# Substitutions in an antibody Fv against a Microbacterium transcriptional regulator

The Fv covered a largely helical surface of the lambda repressor-like predicted transcriptional regulator from Microbacterium. The site ran from a helix rich in small residues, through a proline-containing loop, to a helix bearing polar and basic side chains.

Target sequence: MDHSLAKLTADKVAASILRAGRSKASVASAAGIPNSTFGRKIDGHVEFTLGELLRVARAVGVSPSEYVPAEFVEAKAA

Starting Fv: VH: QVQLQESGPGLVKPSQTLSLTCTVSAYSISRDYEWNWIRQHPGKGLEWIGYIDYEGYTDYNPSLKSRVTISRDTSKNQFSLKLSSVTAADTAVYYCARLGASNYFDSWGQGTTLTVSS VL: DIQMTQSPSSLSASVGDRVTITCRASQNIEDSVAWYQQKPGKVPKPLIYSASTLQSGVPSRFSGSGSGTDFTLTISSLQPEDVATYFCHQNLSSHDTFGAGTKLELK

All structures and binding outcomes were computed, and none was measured. Numbering is sequential along each chain. H: and L: mark the binder's heavy and light chains, and target residues have no prefix. Each mutant was built on and compared with the reference, the best design up to that point.

## H:Y57F/H:A101L

The H:Y57F/H:A101L mutant ended up with worse predicted binding and was dropped. In CDR-H2, H:F57 lay against R40 and V46 as the tyrosine had. In CDR-H3, H:L101 packed against G32, which alanine had only grazed, and H:N103 gained a hydrogen bond to N35. These contacts did not explain the decline.

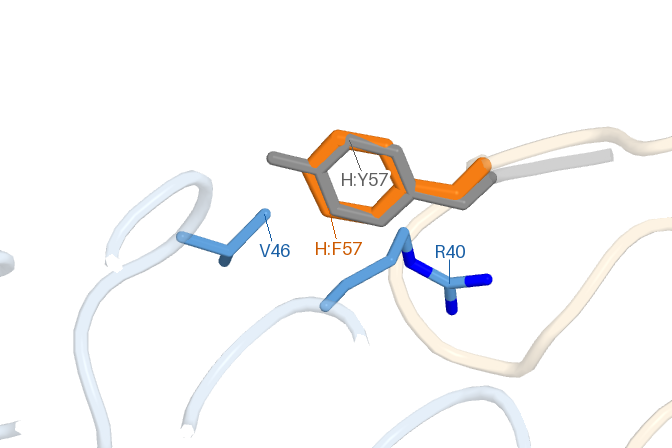
H:Y57F beside R40 and V46, with the old side chain in gray, the new one in orange and target residues in blue. Throughout, dashed lines are the polar contacts of just the one model drawn; a bond that most other predictions lack is treated as absent in the text.

## L:S32R/L:L92M

With L:S32R/L:L92M installed, the Fv was predicted to be a far inferior binder and was discarded. L:S32 (CDR-L1) had brushed N35, and L:L92 (CDR-L3) had brushed A25 and N35. The mutant could not be placed reliably on the target, so crowding by the long arginine remained only a possibility.

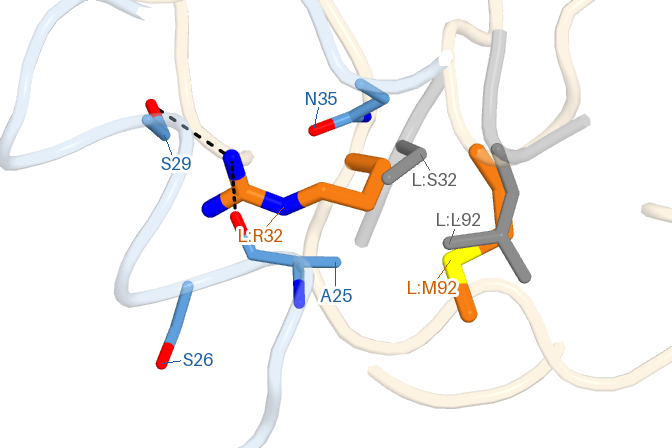
L:S32R/L:L92M with A25, S26, S29 and N35.

## H:N103Q/L:T53S

When H:N103Q/L:T53S was modeled, the complex was stabilized, and this mutant became the reference. Like asparagine, H:Q103 in CDR-H3 rested on P34 and N35 and hydrogen-bonded to the N35 backbone. Longer by a methylene, it also bonded to the I33 backbone and the N35 side chain. L:53 (CDR-L2) made no lasting contact in either form, so glutamine was the likelier cause, though it was not tested alone.

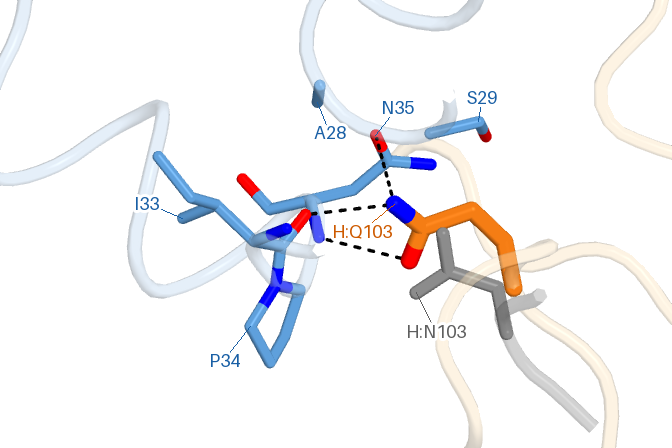
H:N103Q with S29, I33, P34 and N35.

## H:A101D/H:Q103N

With H:A101D/H:Q103N in place, predicted engagement of the target was far worse, and the reference stood. No dependable pose emerged. The reversion shortened the amide that had reached I33, and aspartate may have been costly to desolvate where alanine had skimmed S29 and G32.

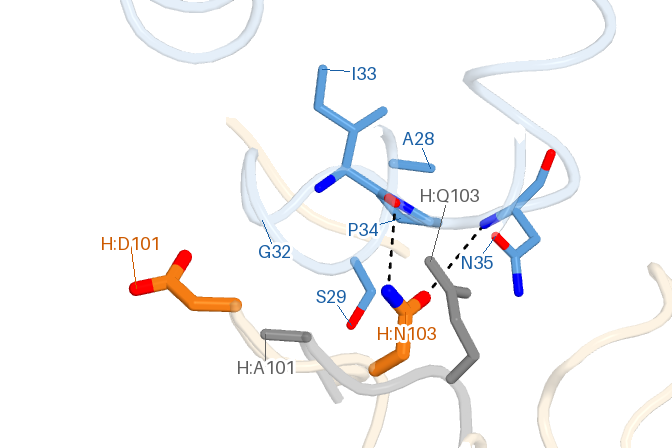
H:A101D/H:Q103N with S29, G32, I33, P34 and N35.

## H:Q103S/L:N91M

Where H:Q103S/L:N91M was made, predicted affinity fell sharply, and the pair was dropped. Serine still touched N35 and bonded to its backbone, but gave up I33, P34 and the bond to the N35 side chain. L:M91 (CDR-L3) kept the main-chain bond that asparagine had made to N35. Despite some gains elsewhere, H:Y51 lost S36 and H:D53 lost T37, suggesting that the interface had shifted.

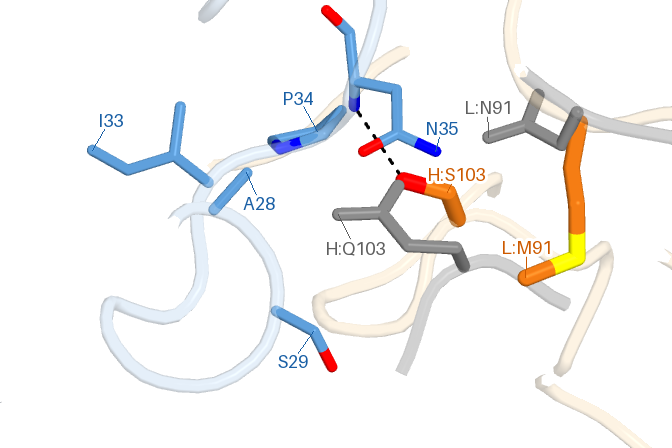
H:Q103S/L:N91M with I33, P34 and N35.

## H:D32Y/L:L92Y

For H:D32Y/L:L92Y, computed affinity declined, and neither tyrosine was kept. H:D32 (CDR-H1) had scarcely reached R55, whereas H:Y32 packed against P34 and E52 and hydrogen-bonded to E52 and R55. L:Y92 settled onto A25. However, H:D53 lost its bond to T37 and H:Y54 its packing there, which may have outweighed the additions.

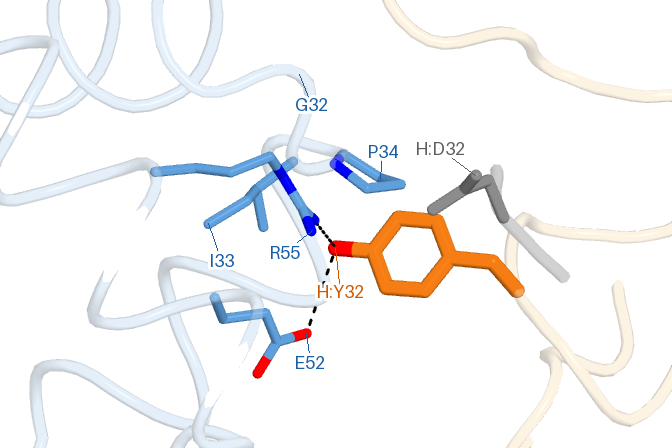
H:D32Y with P34, E52 and R55.

## H:S102R/H:Q103N

The H:S102R/H:Q103N mutant ended up binding worse in the prediction and was set aside. In CDR-H3, arginine turned a marginal contact with S29 into a hydrogen bond to its backbone. H:N103 retained only P34 packing and the N35 backbone bond, a loss that the arginine apparently did not offset.

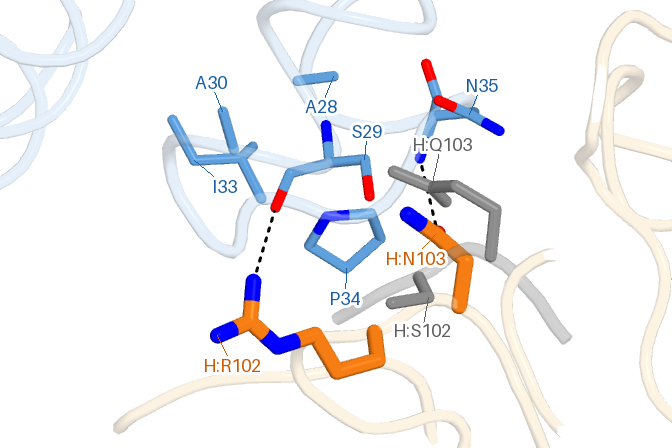
H:S102R/H:Q103N with S29, I33, P34 and N35.

## H:Q103S/L:S32Y

With H:Q103S/L:S32Y installed, the Fv was predicted to be a much poorer binder, leaving the reference unchanged. Its position on the target was uncertain. Serine removed the amide that had bridged I33 and N35, and tyrosine may have been too bulky where L:S32 had lightly touched A25 and N35.

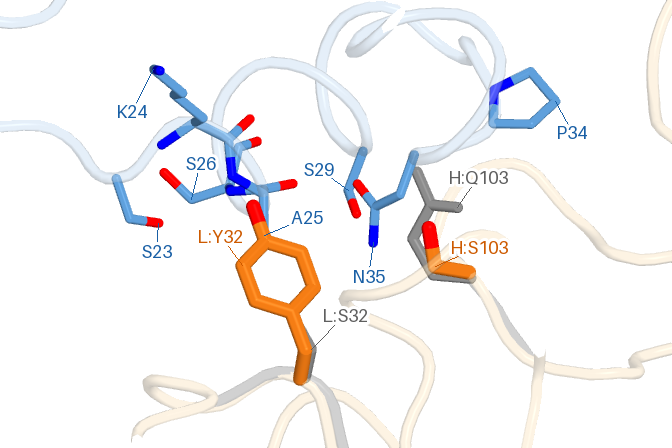
H:Q103S/L:S32Y laid onto the earlier design's pose, with A25, S29, P34 and N35.

## H:E34D/L:E30Y

When H:E34D/L:E30Y was modeled, the complex was strongly destabilized, and the mutant was discarded. H:E34 (CDR-H1) had packed against P34 and bonded to S36, while L:E30 (CDR-L1) had grazed S23 and A25. Aspartate may have kept the charge but lacked the reach, although no reliable pose was available to show this.

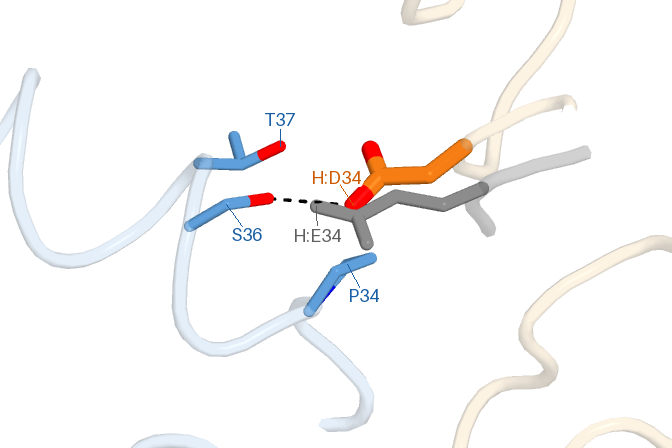
H:E34D with P34, S36 and T37.

## H:D53W/L:S94R

With H:D53W/L:S94R in place, the target was predicted to be engaged far worse than by the reference, which was retained. H:D53 (CDR-H2) had formed a salt bridge with R40 and a hydrogen bond to T37, and L:S94 (CDR-L3) had rested on S36. The mutant had no well-defined binding mode. Removing an acid and adding bulk and positive charge plausibly suited this basic helix poorly.

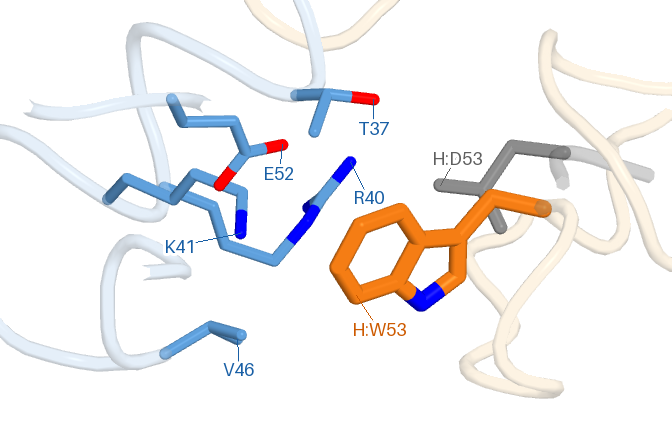
H:D53W with T37, R40 and K41.

## H:D59N/H:L99I

Where H:D59N/H:L99I was made, predicted affinity climbed, and the mutant became the reference. In CDR-H3, β-branched H:I99 packed against the P34 ring, which leucine had hardly reached. H:N59 (CDR-H2) came into light contact with S36, where aspartate had made no steady contact. H:E34 moved its hydrogen bonding from S36 to T37, H:A101 closed onto G32, and L:S94 loosened from S36. A snugger fit around the proline may have helped, but neither substitution was isolated.

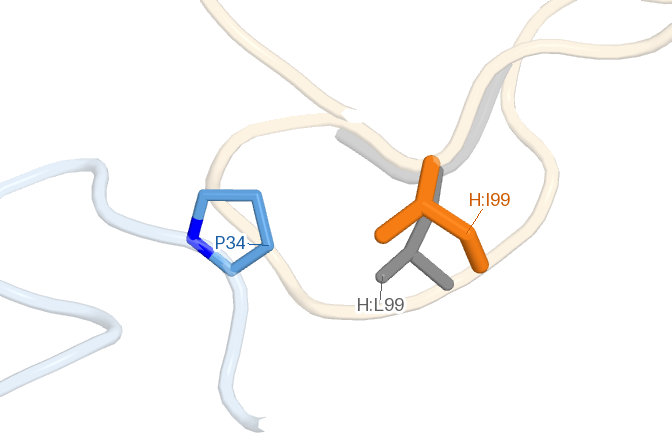
H:L99I with P34.

## L:Q55E/L:D96T

For L:Q55E/L:D96T, computed affinity improved, and both substitutions entered the reference. Neither L:55 (CDR-L2) nor L:96 (CDR-L3) contacted the target consistently before or after, so direct contacts did not explain the gain.

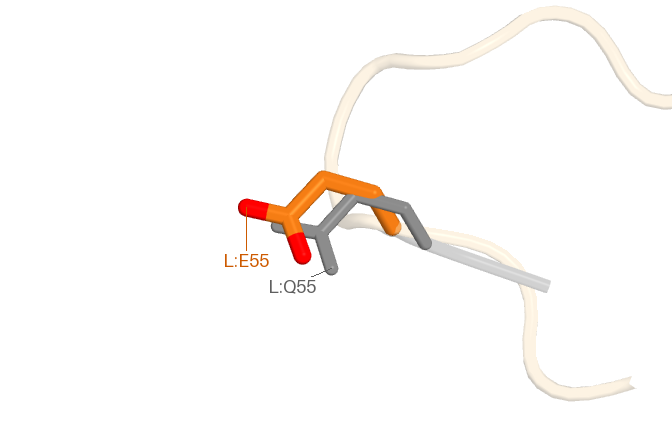
L:Q55E, with no target residue close enough to be drawn.

## H:E34V/L:S32N

The H:E34V/L:S32N mutant ended up with weaker predicted binding and was dropped. Valine preserved packing against P34 but could not make glutamate's hydrogen bonds to T37. H:Y51 also lost its bonds to S36 and R40, and H:I99 its packing on P34. A new bond from L:N32 to N35 and a salt bridge from H:E55 to R40 apparently failed to compensate.

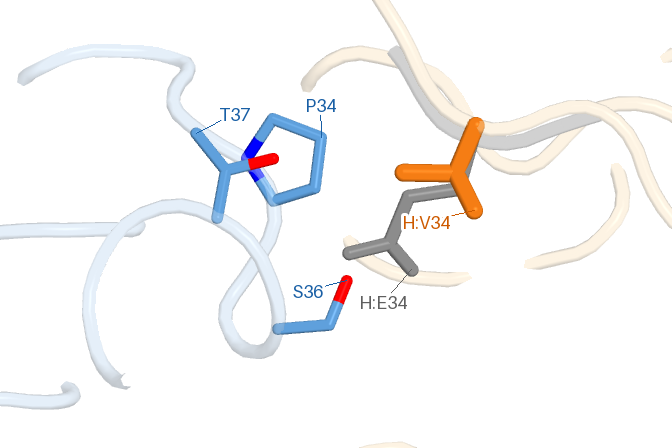
H:E34V with P34, S36 and T37.

## H:R31S/L:S94T

With H:R31S/L:S94T installed, the Fv was predicted to be a roughly equivalent binder, and the reference stayed. H:31 (CDR-H1) had no persistent contact as either residue, and L:T94 brushed S36 as serine had. H:Y54 lost its packing against T37 with no evident net cost.

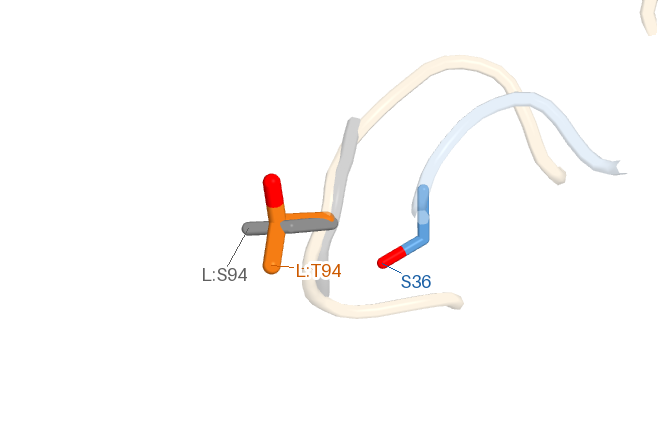
L:S94T with S36.

## H:Y54M/H:Y57S

When H:Y54M/H:Y57S was modeled, the complex was greatly destabilized, and the CDR-H2 tyrosines were retained. H:Y54 had covered T37 and hydrogen-bonded to K41 and E52, while H:Y57 had lain against R40 and V46. Both replacements made only glancing contacts, suggesting that the rings supplied reach and surface that methionine and serine could not.

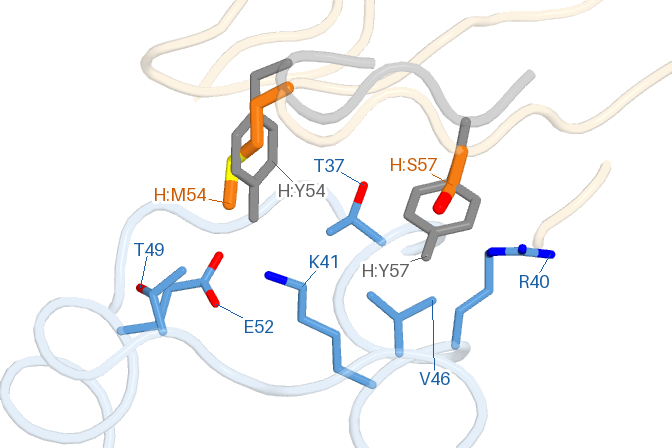
H:Y54M/H:Y57S with T37, R40, K41, V46 and E52.

## H:Y54W/H:I99L

With H:Y54W/H:I99L in place, predicted engagement was worse, and the mutant was not kept. Tryptophan only skimmed K41 and E52, so an aromatic ring without tyrosine's shape and hydroxyl seemed insufficient. H:L99 still packed against P34, but H:Y33 no longer did.

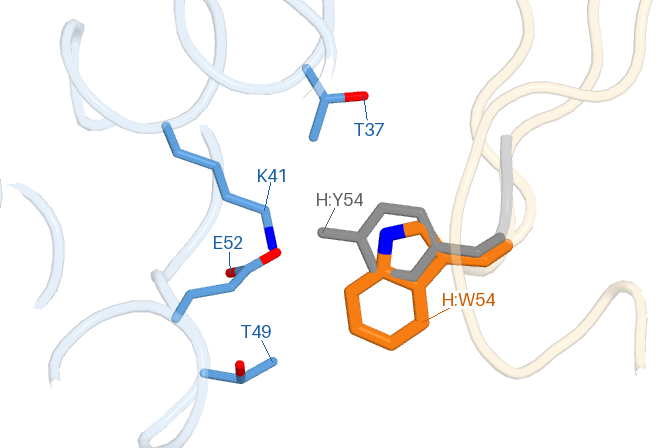
H:Y54W with T37, K41, T49 and E52.

## H:A101S/H:Q103N

Where H:A101S/H:Q103N was made, predicted affinity dropped steeply, and the reference stood. Serine sat against G32 as alanine had. Asparagine kept the packing on P34 and N35 and the N35 backbone bond, but lost glutamine's bonds to S29, the I33 backbone and the N35 side chain. That loss probably contributed, although a cost from the new hydroxyl could not be excluded.

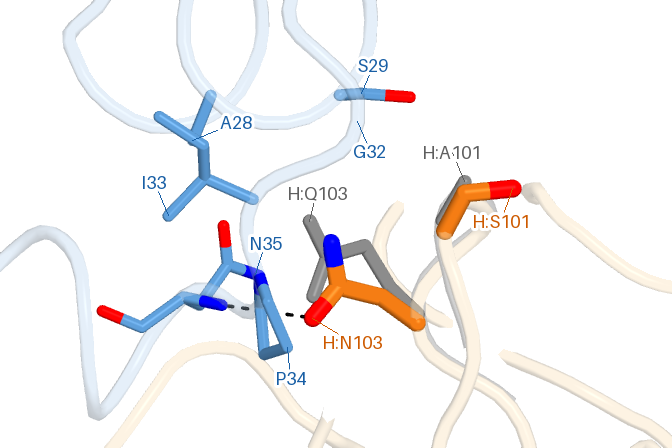
H:A101S/H:Q103N with S29, G32, I33, P34 and N35.

## H:D59N/H:L99I/H:N103Q/L:T53S/L:Q55E/L:D96T

The best design overall combined these substitutions. It was predicted to bind far better than the starting Fv, and its interface was modeled with confidence.

Final Fv: VH: QVQLQESGPGLVKPSQTLSLTCTVSAYSISRDYEWNWIRQHPGKGLEWIGYIDYEGYTNYNPSLKSRVTISRDTSKNQFSLKLSSVTAADTAVYYCARIGASQYFDSWGQGTTLTVSS VL: DIQMTQSPSSLSASVGDRVTITCRASQNIEDSVAWYQQKPGKVPKPLIYSASSLESGVPSRFSGSGSGTDFTLTISSLQPEDVATYFCHQNLSSHTTFGAGTKLELK

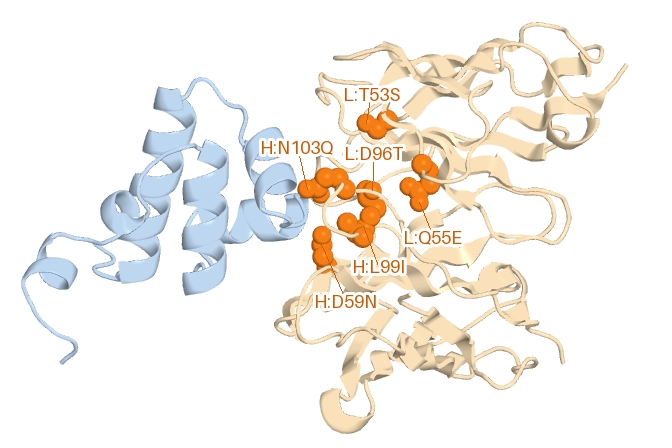
The whole final complex, with the target in pale blue, the binder in pale orange and side chains that differ from the start as orange spheres.

## What the predictions favored

The heavy chain carried most of the interface. At the target's proline loop, the predictions favored glutamine at H:103, an amide long enough to bond to S29, I33 and N35. Around it, H:I99, H:Y33 and H:E34 packed against P34, and the small H:A101 met G32.

Along the following helix, they favored a long acid at H:34 for T37, and acids at H:53 and H:55 for R40 and K41. Tyrosines combined packing with hydrogen bonds at H:51 (S36, R40) and H:54 (T37, K41, E52), and another covered R40 and V46 from H:57. The light chain added bonds from L:E30 to S23 and from the L:N91 backbone to N35, while L:Q55E/L:D96T helped without steady contact.

The predictions argued against shortening H:Q103 or H:E34, replacing H:D53, H:Y54 or H:Y57, and enlarging H:A101 or L:S32. Each of these was tested only alongside another substitution, so individual costs remained inferences. New contacts did not rescue mutants that weakened the hydrogen bonding of H:Q103 or removed that of H:E34.